Nanobody design against a poppy alpha/beta hydrolase

The target is an alpha/beta hydrolase fold-3 domain-containing protein from Papaver somniferum.

Target sequence: MEDPKTGVSSKDVIVTHETGVPSRIYLPKLTQQQEQLNKRFPLLLYFHGGAFCAQSPASPIYHNYVSSLVAEANVVAVSVGFRLVPEHHLPVAYDDSWGAIEWVLSHSTGHGSESWLNNYVDYNRVFMAGDSSGANISHNMAMRLARTHQEKQVLF

Starting nanobody, numbered sequentially along the chain: QVQLVESGGGLVQAGGSLRLSCAASGILSRFLFMAWYRQDPGKQRALVARISIDGRIYYDDSVKGRFTISRDNAKNTVHLQMNSLKPEDTAVYYCNAFDLEDRKSYWGQGTQVTVSS

Backbone model:
């Protein structure tokens, strides 16, 4: 649950029961002052590497990396879980990742299922990152978000 | 500037149906997703169903198979067809829409649904 060296807390969540693949949410150590001020942090959505066929948010290399990044950058993070090839051919990983983004953003209401995402995130400061295949996913998600903006309809 | 207006709530007997509707007025943008939430007395609002601009749908497990969400992107409307209603479905139902441009959610004022046994 928490890293004794950094005080970073983490927990696994299932974004949709249909995929069953956990994502991992990270919360930096909160000071008493930050709790009293209802401090909100930037949000990092992280997409792990592994060539679309390996690794997970729970893999020690990714868990340790994201936990350290949260501690150093003072952000809330979601390390996104997605289904892998060959059991689930592309574009399943992209669709799972997009679903996770929508699920996360729905917490901007304050009424999502995850209290850390309801209470500690500033949804005006959302960032995405990844390495290797995760960088490809991050780029794909950014392109999909940009396309959604371009499809805006003006009603008068 | 954005207003969401719900309609279609009311009193219905268990096993009955209602259709909730929500229309956005004064709107100039397409919402990334639109959703229905409900609030039981003394509890926080909870997601009932969400539909994305590209048609992807999520339902809470408690309503799967009984409720159907739909949206008309051109009109910025969302509907919730509620069938096989149970007393446990009694709540205030809120329309919600998320605008990606300003990264804000917008809410309706809510419509009461009461299911009598």
């Amino acid at each position: 649950m928490e890293d004794p060296k950094t005080g970073v807390s983490s927990k696994d969540v299932i974004v949709t029961h249909e995929t069953g693949v956990p994502s991992r949410i990270y919360l930096p150590k909160l000071t008493q002052q930050q709790e009293q001020l209802n401090k909100r942090f930037p949000l990092l959505l992280y997409f792990h590497g592994g060539a679309f066929c390996a690794q997970s948010p729970a893999s020690p290399i990714y868990h340790n990396y994201v936990s350290s990044l949260v501690a150093e950058a003072n952000v809330v993070a979601v390390s996104v879980g997605f289904r892998l090839v060959p059991e689930h051919h592309l574009p399943v990983a992209y669709d799972d990742s997009w679903g996770a983004i929508e699920w996360v953003l729905s917490h901007s209401t304050g009424h999502g299922s995850e209290s850390w995402l309801n209470n500690y995130v500033d949804y005006n400061r959302v960032f995405m990152a990844g390495d290797s295949s995760g960088a490809n996913i991050s780029h794909n998600m950014a392109m999909r978000l940009a396309r959604t903006h371009q499809e805006k309809q003006v009603l008068f | 500037q954005v207003q969401l207006v719900e309609s279609g709530g009311g009193l219905v007997q268990a096993g009955g149906s209602l259709r909730l509707s929500c229309a956005a007025s004064g709107i100039l943008s397409r919402f990334l997703f639109m959703a229905w939430y409900r609030q039981d007395p003394g509890k926080q609002r909870a997601l009932v169903a969400r539909i994305s601009i590209d048609g992807r749908i999520y339902y809470d497990d408690s309503v799967k198979g009984r409720f159907t969400i739909s949206r008309d992107n051109a009109k910025n409307t969302v509907h919730l067809q509620m069938n096989s209603l149970k007393p446990e479905d009694t709540a205030v139902y809120y329309c919600n829409a998320f605008d990606l441009e300003d990264r804000k959610s917008y809410w309706g004022q809510g419509t009461q649904v009461t299911v009598s046994s």

All structures and outcomes here are computed predictions, untested by experiment.

1. In the nanobody's CDR3, Phe98 rests on target Leu105, Asp99 has no lasting contact, Leu100 meets Thr148 and His149, and Glu101 forms a salt bridge with Lys152. What follows from Phe98 to Tyr, Asp99 to Leu, Leu100 to Phe and Glu101 to Ser? The variant is predicted to bind much more tightly and becomes the current lead. Tyr98 keeps Leu105, while Phe100 reaches target Leu105, Leu145 and His149. Leu99 makes no steady contact, and Ser101 gives up the salt bridge. Nanobody Leu32 also gains Leu145. Better coverage of these helical leucines may explain the gain, though no replacement is isolated.

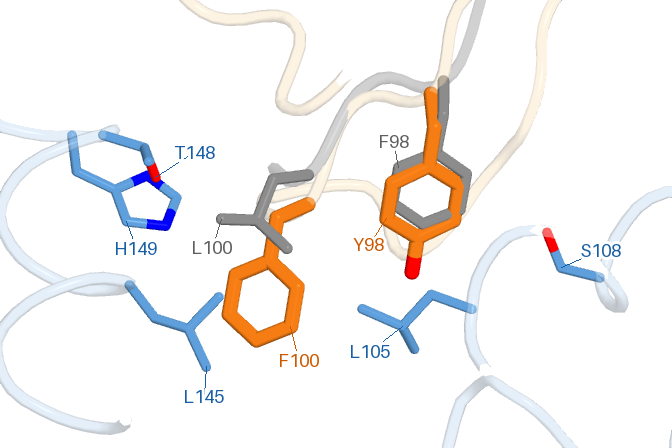
Leu100 to Phe and Phe98 to Tyr near target Leu105, Leu145 and His149, with old side chains gray, new ones orange and target residues blue. Here and below, any dashes link polar atoms that lie close in one sampled model; some don't hold up in repeat predictions, and the text doesn't count them.

2. CDR1's Phe33 lies against target Glu102, Leu105 and Ser106, and CDR2's Arg56 grazes Asp95, Trp98 and Gly99. How do Phe33 to Asn and Arg56 to Lys fare? Predicted binding is far weaker, with no reliable placement on the target. Small, polar Asn probably cannot cover the helix as a ring does, although Lys56 may contribute.

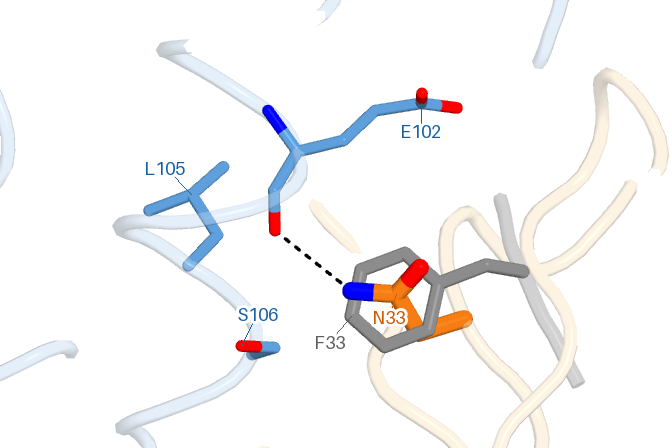
Phe33 to Asn beside target Glu102, Leu105 and Ser106.

3. CDR1's Ser29 brushes target Thr148 and Glu151, and Arg30 brushes Thr148. Nanobody Phe100 covers Leu105, Leu145 and His149, and Ser101 skims His149. What comes of Ser29 to Tyr, Arg30 to Gln, Phe100 to His and Ser101 to Asn? Predicted binding is about the same, and the lead stays. His100 keeps Leu145 and His149 but loses Leu105. Tyr29 lies along target residues 149 to 151, Asn101 meets His149, and nanobody Arg56 pairs with Glu102, so gains may offset losses.

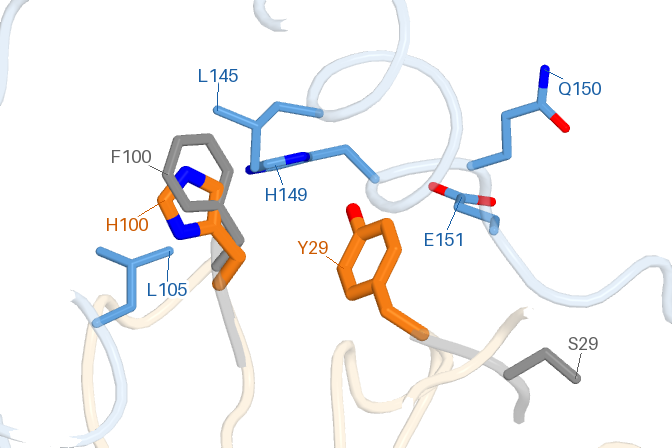
Phe100 to His and Ser29 to Tyr with target Leu105, Leu145, His149 and Glu151.

4. CDR1's Leu28 grazes target Glu151 and Val154, while CDR2's Asp54 hydrogen-bonds to Trp98 near the like-charged Glu102. Nanobody Tyr98 and Phe100 share Leu105. What about Leu28 to Ile, Asp54 to Asn, Tyr98 to Phe and Phe100 to Leu? This variant is predicted to bind more weakly. Phe98 retains Leu105, but Leu100 touches only Leu145 and Thr148, Asn54 loses the hydrogen bond, and nanobody Leu32 leaves Leu145. Thinner hydrophobic packing plausibly outweighs a new salt bridge from Arg30 to target Glu151.

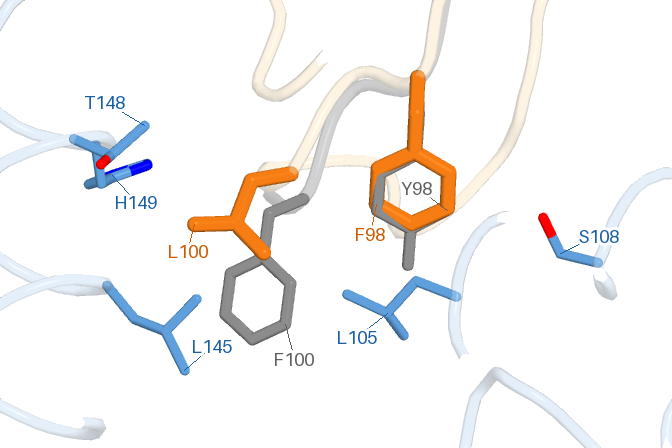
Phe100 to Leu and Tyr98 to Phe near target Leu105, Leu145 and Thr148.

5. CDR2's Ile53 sits against target Thr148, and CDR3's Tyr98 against Leu105. What is the effect of Ile53 to Val with Tyr98 to His? The model finds no dependable pose, and binding is expected to be much weaker. Both side chains shrink and His is more polar, so either could loosen the fit against the helices.

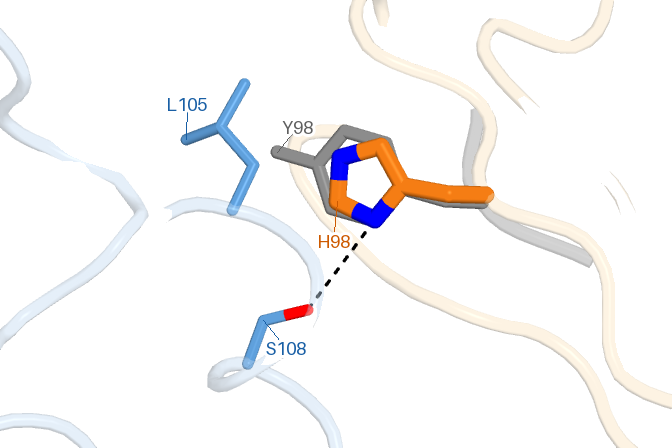
Tyr98 to His near target Leu105 and Ser108.

6. Nanobody Leu28, Arg56 and CDR3's Ser105 lightly touch target Glu151, Asp95 and Thr109, respectively, while Phe33 spans Glu102, Leu105 and Ser106. How does the lead respond to Leu28 to Lys, Phe33 to Tyr, Arg56 to Lys and Ser105 to Thr? Weaker binding is predicted. Lys28 meets Glu151, Lys56 forms a salt bridge with Asp95, and Thr105 presses on Thr109, but Tyr33 keeps only Ser106. Its added hydroxyl may pull the ring away from Leu105.

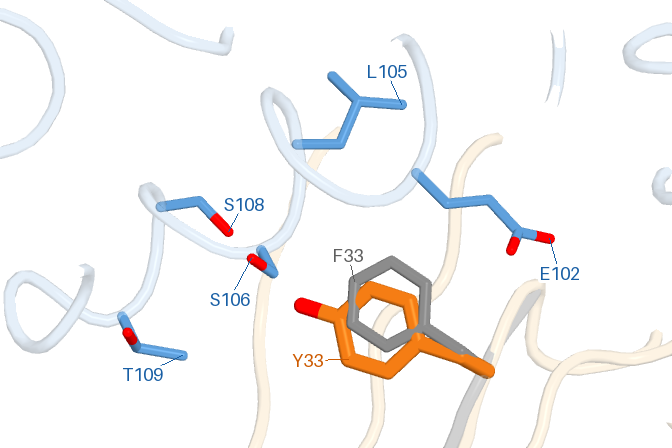
Phe33 to Tyr alongside target Glu102, Leu105 and Ser106.

7. CDR1's Leu32 contacts target Trp98 and Leu145. Nanobody Ile53 meets Thr148, Arg56 skims Asp95, and Phe100 covers both target leucines. What happens with Leu32 to Tyr, Ile53 to Asp, Arg56 to Lys and Phe100 to Ile? The variant is predicted to bind far more weakly and has no trustworthy pose. Crowding at 32, a charge at 53 or the lost ring at 100 could each disturb this largely nonpolar patch.

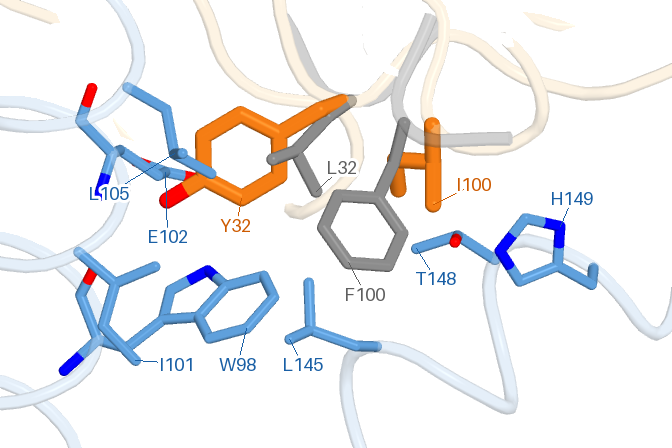
Leu32 to Tyr and Phe100 to Ile, overlaid on the lead's pose near target Trp98, Leu105 and Leu145.

8. CDR2's Arg50 leans on target Ser106, and nanobody Tyr98 on Leu105. Where do Arg50 to Glu and Tyr98 to Leu leave the design? Modelled binding is much weaker, and its placement is uncertain. Glu50 might be repelled by target Glu102, and Leu98 offers less surface than a ring.

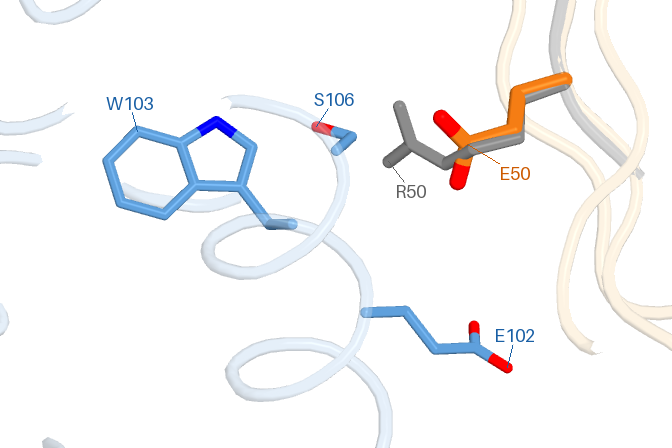
Arg50 to Glu, overlaid on the lead's pose near target Glu102, Trp103 and Ser106.

9. CDR2's Tyr59 has no steady contact with the target. What does Tyr59 to Trp do alone? It is predicted to tighten binding, and this variant becomes the current lead. Trp59 also stays clear of the target, but neighboring Tyr58 now rests on Thr16 in a target loop. The effect may be indirect, through the positioning of CDR2.

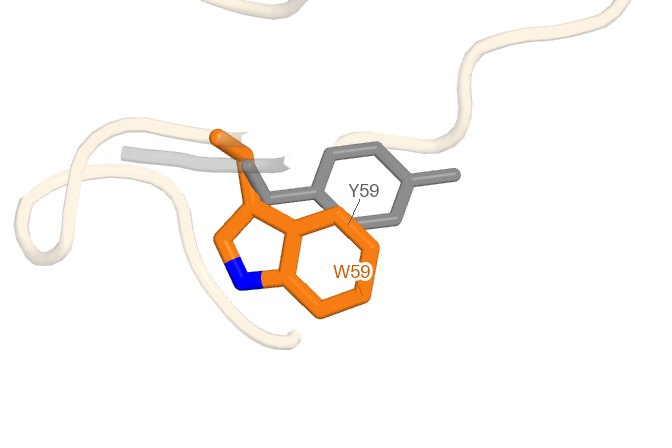
Tyr59 to Trp, with no target residue close enough to draw.

10. Nanobody Ser101 now lies against target His149. What is the result of Ser101 to Asp? Predicted binding is essentially unchanged, so Ser stays. Asp101 keeps the contact and adds a hydrogen bond to His149, which may only repay the cost of shedding water from its charge.

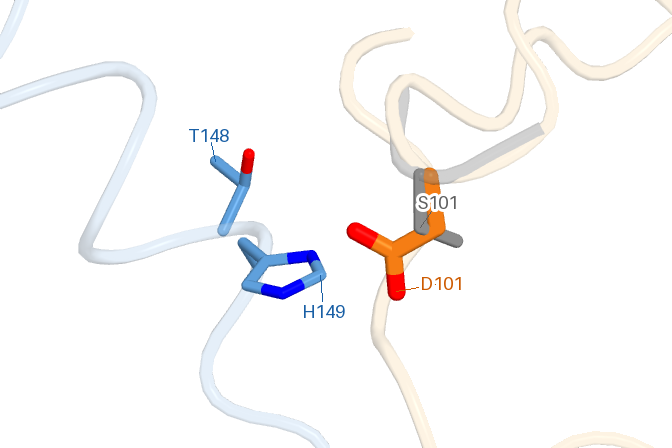
Ser101 to Asp near target Thr148 and His149.

11. Nanobody Ser29 skims target Lys152 and Gln153, CDR2's Ser52 hydrogen-bonds to Glu102, CDR3's Arg103 meets Asn124, and Ser105 grazes Ser108 and Thr109. How do Ser29 to Pro, Ser52 to Ala, Arg103 to Trp and Ser105 to Val perform? Much weaker binding is expected, with no settled pose. Ala52 cannot make the side-chain hydrogen bond, and Pro29 may reshape CDR1, but the cause is unresolved.

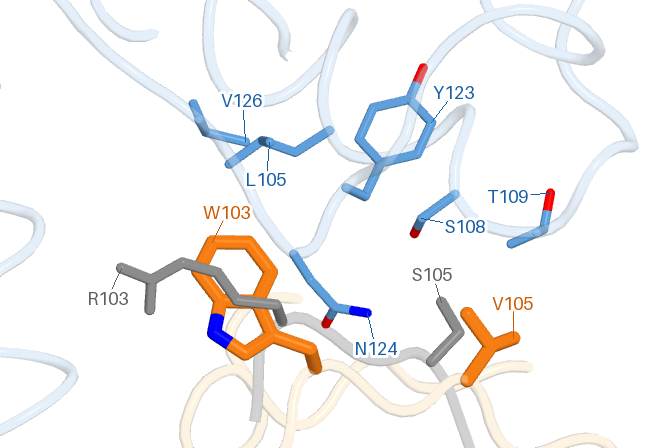
Arg103 to Trp and Ser105 to Val near target Ser108, Thr109, Tyr123 and Asn124.

12. Nanobody Asp54 sits near the like-charged target Glu102, and CDR2's Ile57 makes no lasting contact. What follows from Asp54 to Asn and Ile57 to Thr? The pair is predicted to bind more tightly and is carried forward as the current lead. Asn54 brushes target Trp98, while Thr57 stays out of contact. Relief of charge repulsion is plausible, though Thr57 may matter too. Asn54 also appeared in variant 4, where other replacements may have masked any benefit.

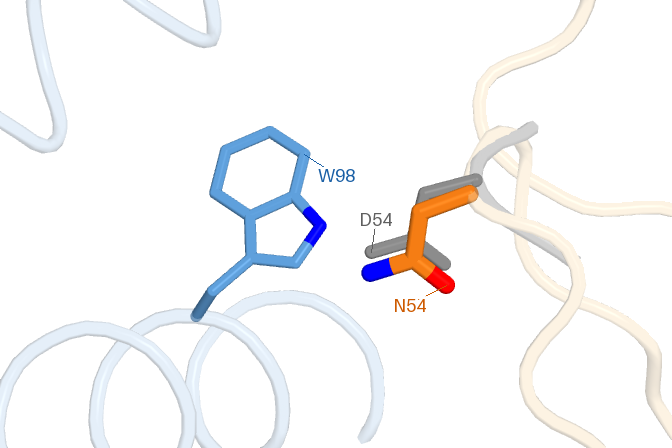
Asp54 to Asn beside target Trp98.

13. Nanobody Ser101 rests on target His149, and Ser105 skims Ser108 and Thr109. What do Ser101 to Asn and Ser105 to Gln bring? The variant is predicted to bind far more weakly, without a reliable pose. Because variant 3 tolerated Asn101, suspicion falls on Gln105, which may be too long to fit beside the helix.

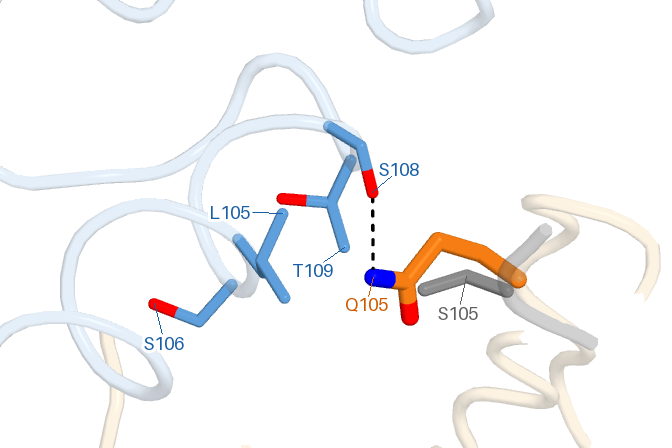
Ser105 to Gln near target Leu105, Ser108 and Thr109.

14. Nanobody Arg30 grazes target Thr148, Leu32 contacts Trp98, Glu102 and Leu145, Phe33 covers Leu105, and Ser52 bonds to Glu102. What comes of Arg30 to Asp, Leu32 to Trp, Phe33 to Tyr and Ser52 to Asn? No convincing complex emerges, and predicted binding is much weaker. Enlarging three side chains around Glu102 may overcrowd the site.

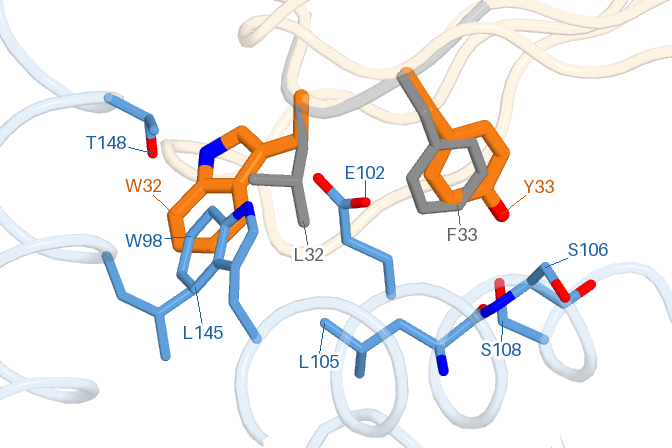
Leu32 to Trp and Phe33 to Tyr, overlaid on the lead's pose near target Trp98, Glu102, Leu105 and Leu145.

15. Nanobody Arg30, Arg50, Arg103 and Ser105 make light contact with target Thr148, Ser106, Asn124 and Thr109, respectively. How do Arg30 to Trp, Arg50 to Leu, Arg103 to Val and Ser105 to Gln fare? Far weaker binding is predicted, with the pose in doubt. Such faint contacts explain little, but losing three positive charges beside an acidic surface could hurt, as could Gln105.

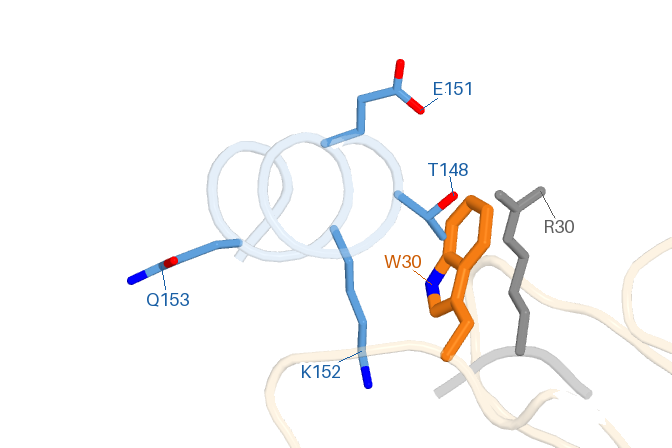
Arg30 to Trp near target Thr148, Glu151 and Lys152.

16. Nanobody Arg30 brushes target Thr148, and Tyr58 rests on Thr16. What is the effect of Arg30 to Leu and Tyr58 to Leu? This variant is expected to bind much more weakly. Leu30 still brushes Thr148, but Leu58 only skims Thr16, and Ser52 loses its hydrogen bond to target Glu102. The Tyr58 ring may help hold CDR2 in place.

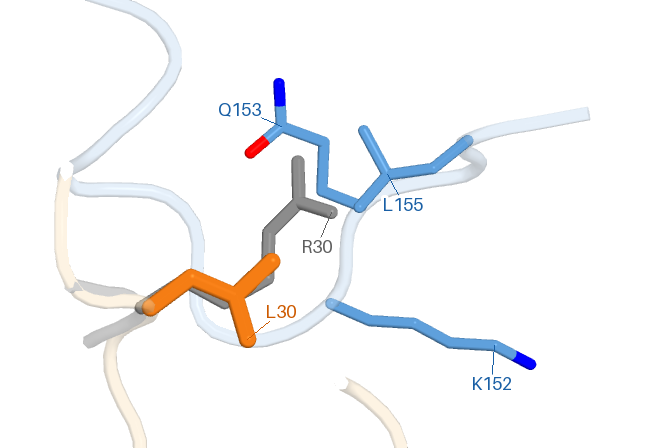
Arg30 to Leu near target Lys152, Gln153 and Leu155.

The best design is variant 12, which also carries the replacements from variants 1 and 9. It has a confidently modelled interface and is predicted to bind much more tightly than the starting nanobody.

Final sequence: QVQLVESGGGLVQAGGSLRLSCAASGILSRFLFMAWYRQDPGKQRALVARISINGRTYWDDSVKGRFTISRDNAKNTVHLQMNSLKPEDTAVYYCNAYLFSDRKSYWGQGTQVTVSS

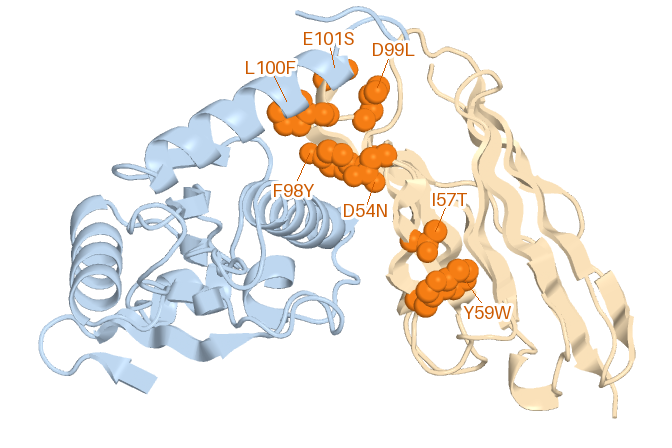
The final complex, with the target pale blue, the nanobody pale orange and side chains that differ from the start as orange spheres.

The predictions favor hydrophobic coverage of the target's helices: nanobody Phe33 and Tyr98 on Leu105, Leu32 on Trp98 and Leu145, Phe100 on Leu145, and Ile53 on Thr148. Near target Glu102, they favor a small hydrogen-bond donor at 52 and probably a neutral residue at 54. In the target's loops, nanobody Tyr58 meets Thr16, supported perhaps by Trp59, while Arg56 pairs with Glu18. Framework Tyr37, Arg45 and Trp107, never varied, gather around target His111. Position 101 accepts Ser or Asp against His149.

The predictions argue against larger rings at nanobody position 32, more polar residues at 33, smaller ones at 53, 58 or 98, bulk at 105, and removing Arg50. These warnings all come from combined replacements, so each remains an inference.